# A nanobody against a Paenibacillus TfoX/Sxy protein

How does a binder grip a helical surface where leucines, valines and alanines sit among glutamates? Nonpolar patches need a close fit, while neighboring charges need either water or a partner. That is the problem posed by this site on a TfoX/Sxy family protein from Paenibacillus sp.

The target sequence, possibly a single domain: MIGANGKRIRNMGDVGARWLASVGITTLEELAAVGSVEAYWRIREKHDGVNIVALYAMEGALLDMHWNELPPEVKDALHEQVGYRPKTKRTKVGSRPDGTSRM

The starting nanobody: QVQLQESGGGLVQAGGSLRLSCAASGRTFIINAMGWFRQAPGKEREFVAAITLKVGVTNYADSVKGRFTISRDNAKNTVYLQMNSLKPEDTAVYYCAASLVGWAVDEFKYWGQGTQVTVSS

Structure prediction before any mutation:
Amino acid sequence: MIGANGKRIRNMGDVGARWLASVGITTLEELAAVGSVEAYWRIREKHDGVNIVALYAMEGALLDMHWNELPPEVKDALHEQVGYRPKTKRTKVGSRPDGTSRM
Amino acid sequence: QVQLQESGGGLVQAGGSLRLSCAASGRTFIINAMGWFRQAPGKEREFVAAITLKVGVTNYADSVKGRFTISRDNAKNTVYLQMNSLKPEDTAVYYCAASLVGWAVDEFKYWGQGTQVTVSS
Repeated sequence: MIGANGKRIRNMGDVGARWLASVGITTLEELAAVGSVEAYWRIREKHDGVNIVALYAMEGALLDMHWNELPPEVKDALHEQVGYRPKTKRTKVGSRPDGTSRM
Repeated sequence: QVQLQESGGGLVQAGGSLRLSCAASGRTFIINAMGWFRQAPGKEREFVAAITLKVGVTNYADSVKGRFTISRDNAKNTVYLQMNSLKPEDTAVYYCAASLVGWAVDEFKYWGQGTQVTVSS
């Protein structure tokens, strides 16, 4: 039940932890499964004031580094993916090899 | 920045097993996830399995669940695909892929050259 991830996800303060919990994310494993960009869009749908630093914080947690130390290549990839995902209800059943709609 | 090299493909009888390897080189510390895709003649490339390197979360296509296992060796920057109970329908070119951010199928941007797996009846 409570495993090694019973502690706060790195880079996330109390507010960030509440944002993630509101979308069903309370462990690093859950965040890794969802991914930082998708988690970012989900919390933005429910909460005001979610900015790009929250995205950096989540990706940093997944790479086990401080959000302020993300490599430029990672930041560039994050910015590109955020620009390609204007809505979270974009679904195309059967359009992906994994057999699931991601969005 | 990141290069991927598959190995371990070959010919195997139905019901048999095979293990694929994918070694990553270059700036490997920025990779979030690695995985395997496959493409049979006349079909679209399809997702097989993936793993997040730092955290170790896995995902599998329904068609391979229970038969294939993805694993990682971070010290070697290598992921493996153990393929058991192989069927002729598993015949394809298997590609290793990597993603810097996320692990949805459209987020995999780096690709290996592929390795042929042929399962005979």

All structures here are model-generated, and all binding effects are predicted from them rather than measured. Numbering runs sequentially along each chain, without an antibody scheme. Each design is built on and compared with the working design, the best so far.

## CDR2 and the patch around target A32

The first design makes V55D in CDR2, where valine rests against target L28, E29 and A32. The mutation is predicted to destabilize the complex severely. No reliable pose emerges, probably because a carboxylate sits badly on a nonpolar patch beside a glutamate.

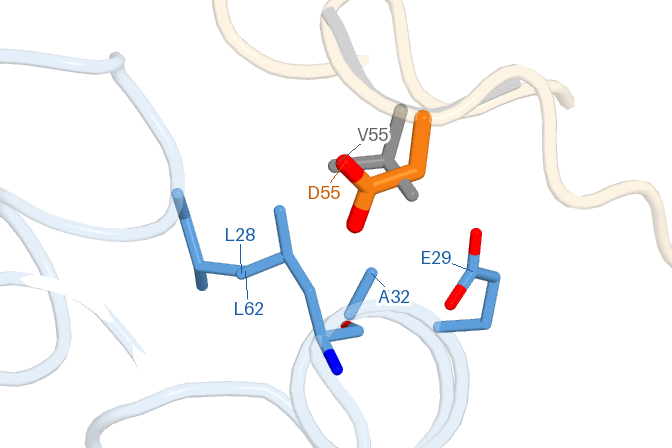
V55D overlaid on the earlier pose near target L28, E29, A32 and L62, with the old side chain gray, the new one orange and target residues blue. The close-ups each come from a single predicted structure, whose polar contacts are dashed; the text goes by what most predictions agree on, which may be fewer bonds.

T52A shortens a CDR2 threonine that only grazes target A32. Predicted affinity decreases. Alanine makes no consistent contact, and threonine may have helped support the loop.

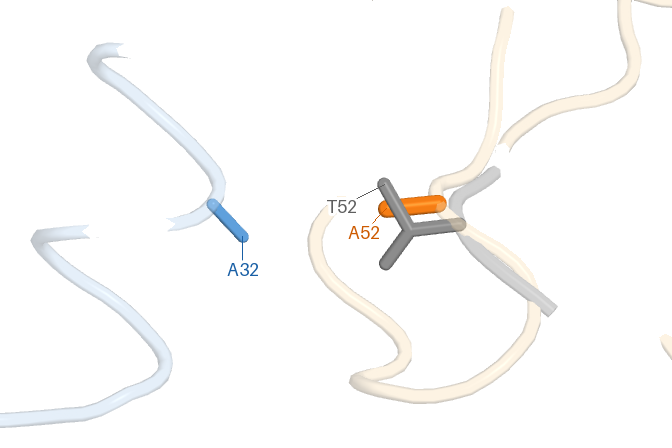
T52A beside target A32.

Swap in V57P, where CDR2 leans on target E29, and the model gives a much weaker binder. Proline touches both target E29 and A32, but the pose moves, suggesting that its ring distorts the backbone.

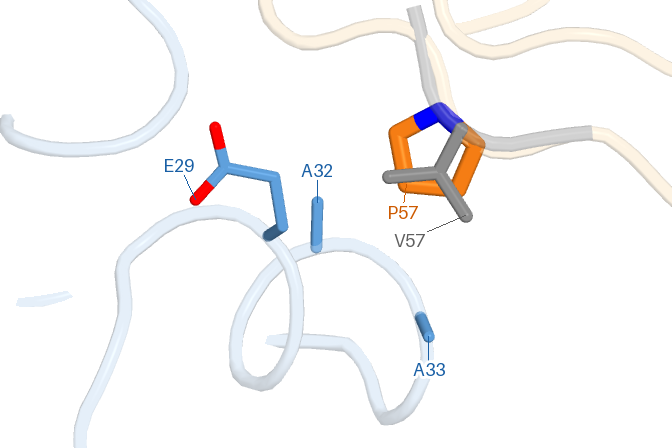
V57P with target E29, A32 and A33.

## Across CDR1, CDR2 and CDR3

In CDR1, I30L replaces an isoleucine nestled against target P71, E73 and V74. The modelled complex is greatly destabilized and has no dependable pose. Leucine is equally large and greasy, so branching next to the backbone may be what matters.

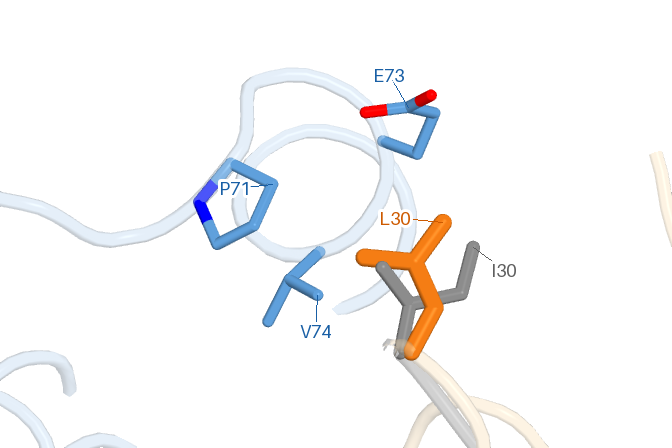
I30L overlaid on the earlier pose with target P71, E73 and V74.

V57W puts tryptophan in place of the valine touching target E29. Expected affinity falls sharply. The model cannot place the binder with confidence; perhaps the broad double ring does not fit here.

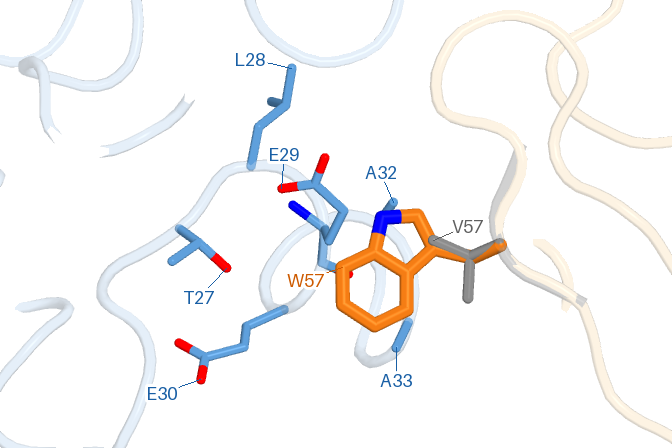
V57W overlaid on the earlier pose near target E29, A32 and A33.

With T52I, at the threonine that skims target A32, the binder is predicted to end up far weaker. Isoleucine does settle against A32, but binder V55 loses target E29 and A32. Since alanine also fares poorly, threonine's size and hydroxyl may both help organize CDR2.

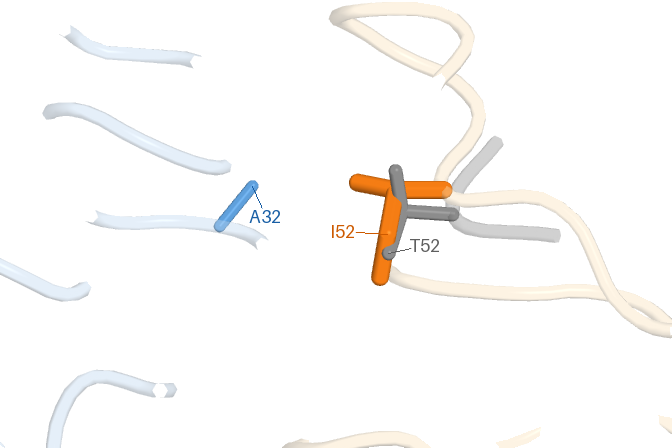
T52I beside target A32.

V101W enlarges a CDR3 valine that lies against target A77, L78 and Q81 and hydrogen-bonds to Q81 through its backbone. The computed result is a heavily destabilized complex. No credible pose remains, as might happen if tryptophan overfills the space.

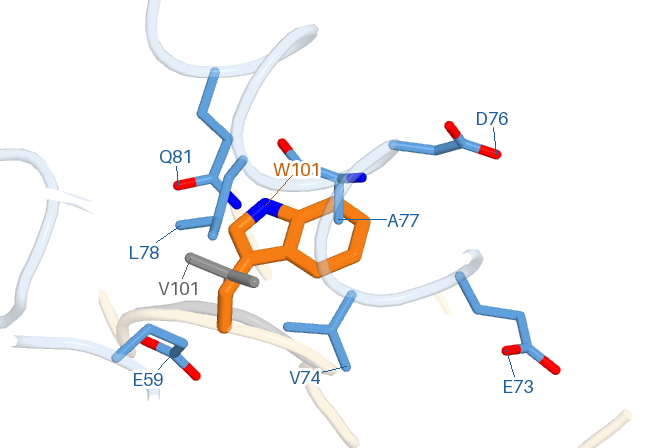
V101W overlaid on the earlier pose near target A77, L78 and Q81.

I31E brings a charge to CDR1, where isoleucine just brushes target L63. Modelled affinity goes down. Glutamate finds no lasting partner and the pose shifts, possibly because this acidic surface disfavors another negative charge.

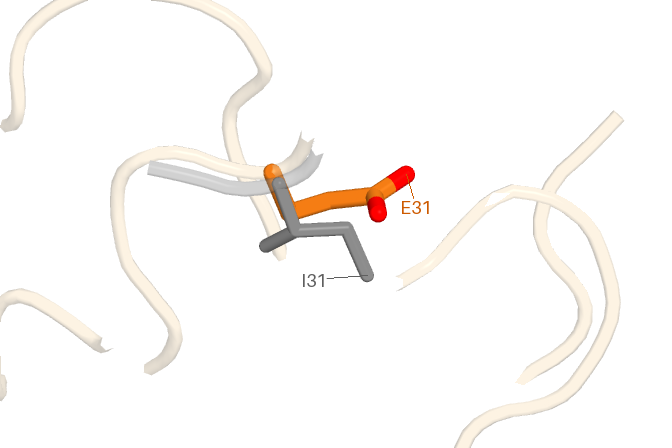
I31E, with no target residue close enough to draw.

The next design pairs K54A, at a CDR2 lysine lying on target L63, with V105I, at a CDR3 valine with no stable target contact. The prediction is a weaker binder. Alanine still touches L63 and isoleucine stays unengaged, so the contacts do not reveal which mutation is responsible.

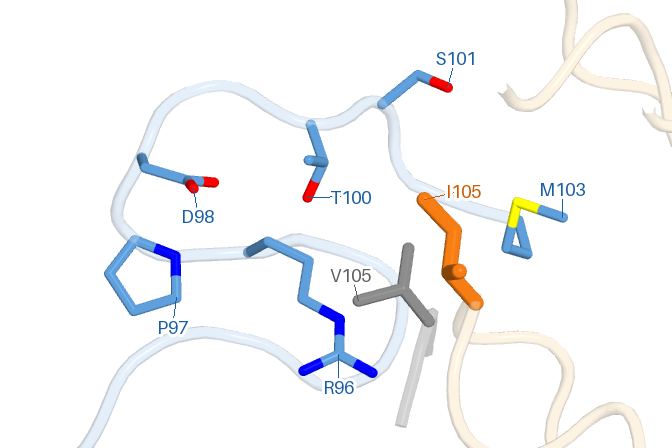
V105I near target R96, P97, D98 and M103.

## CDR3 and the helices around it

V101P alters the valine that meets target A77, L78 and Q81. It is predicted to destabilize the complex badly. The pose becomes uncertain, plausibly because proline restricts a backbone that takes part in hydrogen bonding and removes its NH.

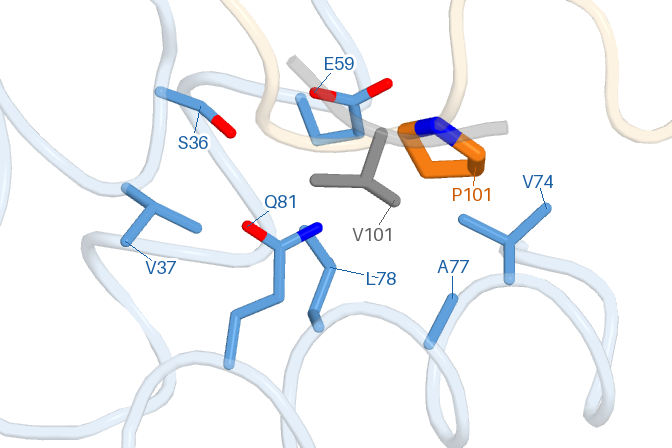
V101P near target A77, L78 and Q81.

V105P places proline at the CDR3 valine that has no regular target partner. Predicted affinity increases, and this becomes the working design. The pose shifts, yet proline makes no lasting contact either. It may stiffen the loop in a useful shape, though the contacts cannot establish that.

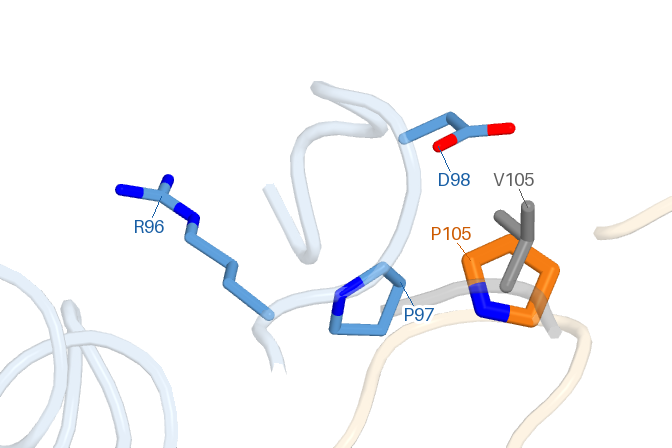
V105P near target R96, P97 and D98.

Swap in N32Y, at a CDR1 asparagine lightly touching target E59, L62 and L63, and the binder is expected to be weaker. Tyrosine hydrogen-bonds to the backbone of target A32 and lies against L62 and L63, while binder K54 loses L62. The ring may crowd its neighbors while giving up the approach to E59.

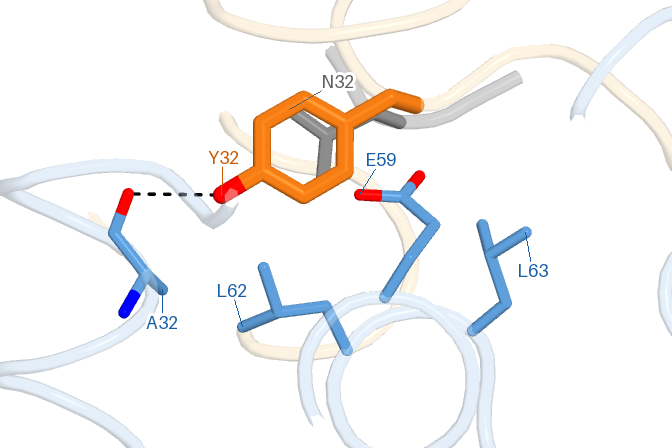
N32Y with target A32, E59, L62 and L63.

A104R lengthens a CDR3 alanine that scarcely reaches target R102. The mutation stabilizes the modelled complex and is carried forward. Arginine hydrogen-bonds to the backbone of target V34 and lies along E38, apparently outweighing the like charge of target R42 nearby. Elsewhere, binder N32 gains a hydrogen bond to target E59, V57 reaches target A32 and L100 reaches target A77, although V101 lets go of target Q81.

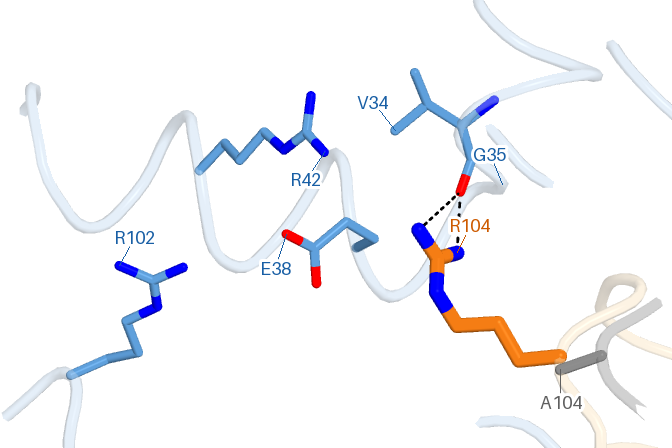
A104R with target V34, E38, R42 and R102.

## The nonpolar patches and target E59

F29Y changes a CDR1 phenylalanine resting on target P71, and V55W replaces the valine on target L28, E29 and A32. Computed affinity decreases. Tyrosine only skims target L63 and P71, while tryptophan keeps valine's partners and hydrogen-bonds to the backbone of target L62. Binder K54 gains target D64, but I30, V57 and W103 lose target E73, E29 and A33, respectively. The added bulk may unsettle the fit, though neither mutation is isolated.

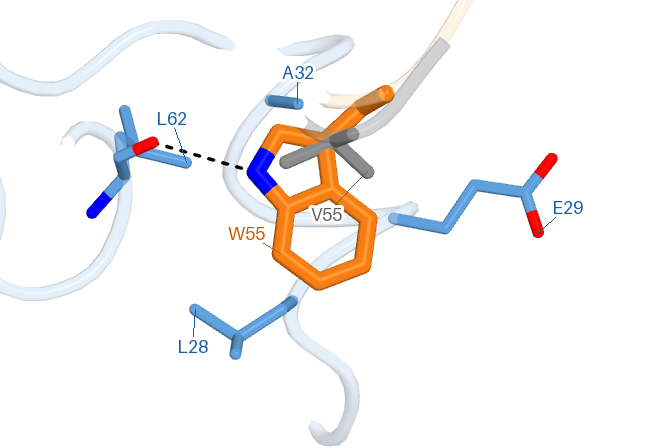
V55W with target L28, E29, A32 and L62.

I30T comes with L100M, changing the isoleucine on target P71, E73 and V74 and a CDR3 leucine on target E73, V74 and A77. Together they give a far weaker binder in the prediction, with no trustworthy pose. Threonine is more polar and methionine more flexible, so either could loosen this shared patch.

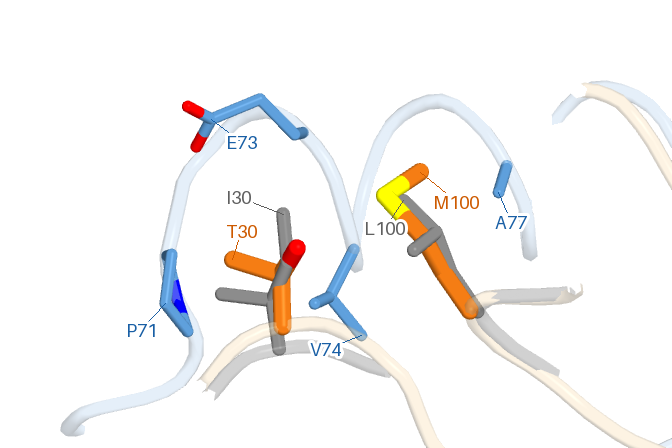
L100M and I30T overlaid on the earlier pose with target P71, E73, V74 and A77.

N32Y returns, now replacing a hydrogen bond to target E59, alongside D106S at a CDR3 aspartate that grazes target Q81. The pair is predicted to destabilize the complex. Tyrosine again meets target L62, L63 and the A32 backbone, while serine has no steady partner. Binder V101 regains target Q81 and W103 bonds to the target A32 backbone, but V57 loses A32 and R104 loses target V34. Tyrosine's earlier showing makes it a suspect, without clearing serine.

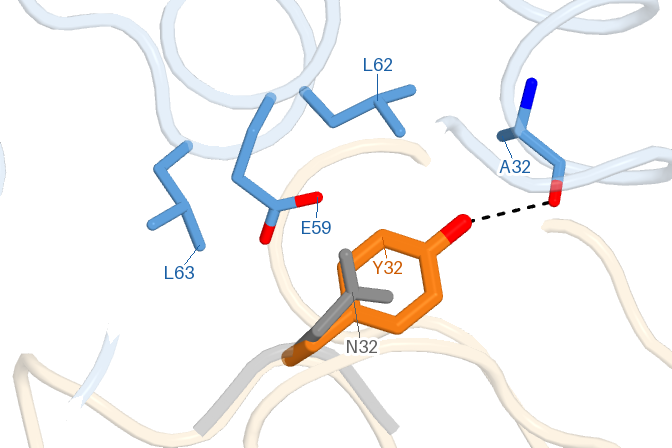
N32Y with target A32, E59, L62 and L63.

N32T changes that same partner of target E59, while V101I extends the valine on target A77 and L78. Predicted affinity rises, and both mutations join the working design. Threonine preserves the E59 hydrogen bond. Isoleucine touches target E59, A77, L78 and Q81 and bonds to target S36 through its backbone, while binder L100 loses A77. Fuller packing is a plausible reason, but the credit belongs to the pair.

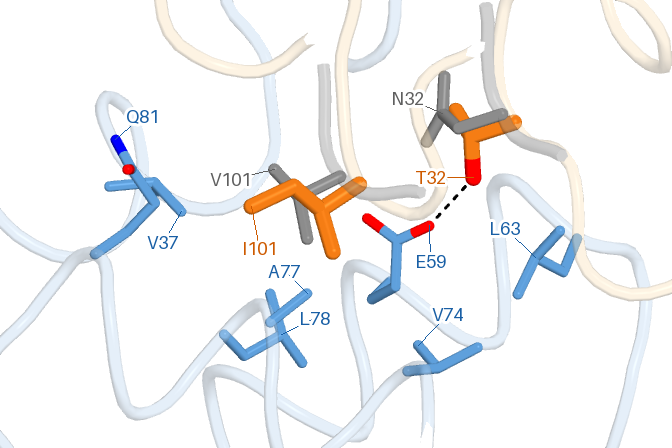
V101I and N32T with target E59, A77, L78 and Q81.

## The CDR2 edge and the CDR3 anchors

Swap in V57Y, where valine now touches target E29, A32 and A33, and the binder is expected to bind about as well as the working design, which stays in place. Tyrosine keeps both alanines but not E29. Binder I101 loses its bond to target S36, R104 loses target E38 and E107 loses target Q81. A single ring seems tolerable where tryptophan was not, though the surrounding design has also changed.

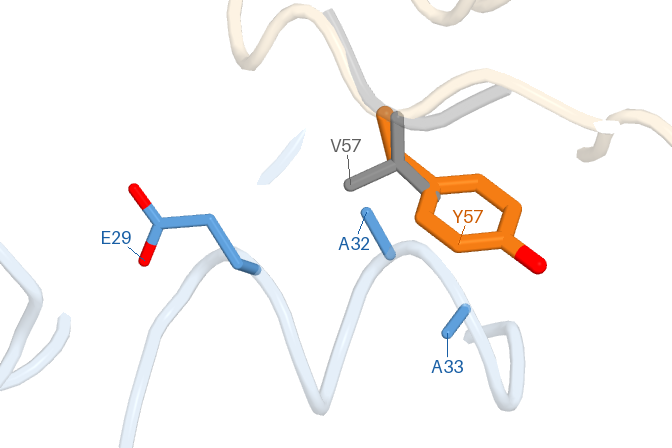
V57Y with target E29, A32 and A33.

I101A trims the isoleucine on target E59, A77, L78 and Q81, and R104Y replaces the arginine touching target V34, E38 and R102. The computed complex is strongly destabilized. Alanine packs only against L78, its backbone bond moving from target S36 to Q81. Tyrosine keeps V34 and R102 but not E38, and binder L100 loses target V74. Lost packing and lost charge could both contribute.

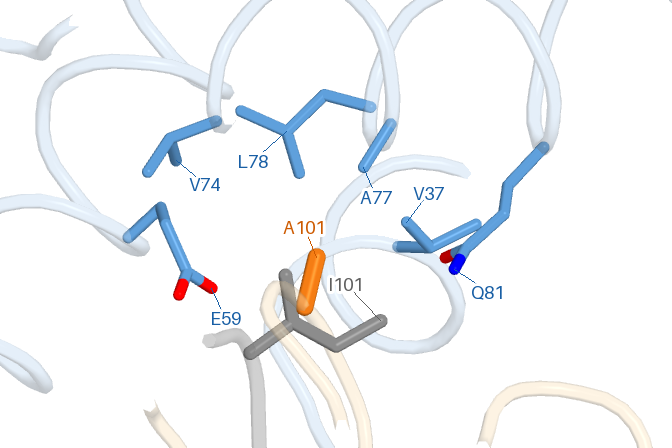
I101A with target E59, A77, L78 and Q81.

## What this target wants

The best design overall carries N32T, V101I, A104R and V105P. It is predicted to bind far better than the start, with a confidently modelled interface.

Its sequence: QVQLQESGGGLVQAGGSLRLSCAASGRTFIITAMGWFRQAPGKEREFVAAITLKVGVTNYADSVKGRFTISRDNAKNTVYLQMNSLKPEDTAVYYCAASLIGWRPDEFKYWGQGTQVTVSS

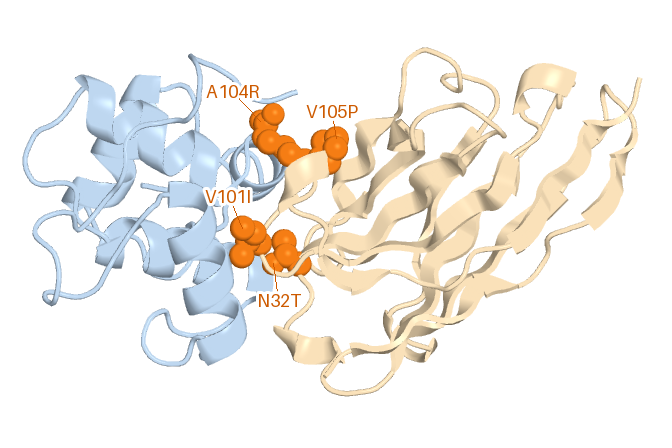
The final complex, with the target pale blue, the binder pale orange and side chains that differ from the start as orange spheres.

The predictions favor closely fitted aliphatic side chains: binder I30 and L100 around target V74, V55 and V57 around target A32, and I101 against target A77 and L78. Binder position 32 suits a small hydrogen-bonding partner for target E59, and position 104 suits arginine reaching target V34 and E38. Threonine at binder position 52 and proline at 105 probably help through loop shape.

The final model also has binder K54 on target L62 and L63, and W103 bonded to the target backbone at A32 and A33. Salt bridges link binder R27, D106 and K109 to target E73, R102 and E80, respectively, though none was tested alone.

In the binder, the predictions disfavor acids at 31 and 55, proline or tryptophan at 57 and 101, tyrosine at 32, and even leucine at 30. A new contact is no guarantee of better predicted binding when neighboring residues lose theirs.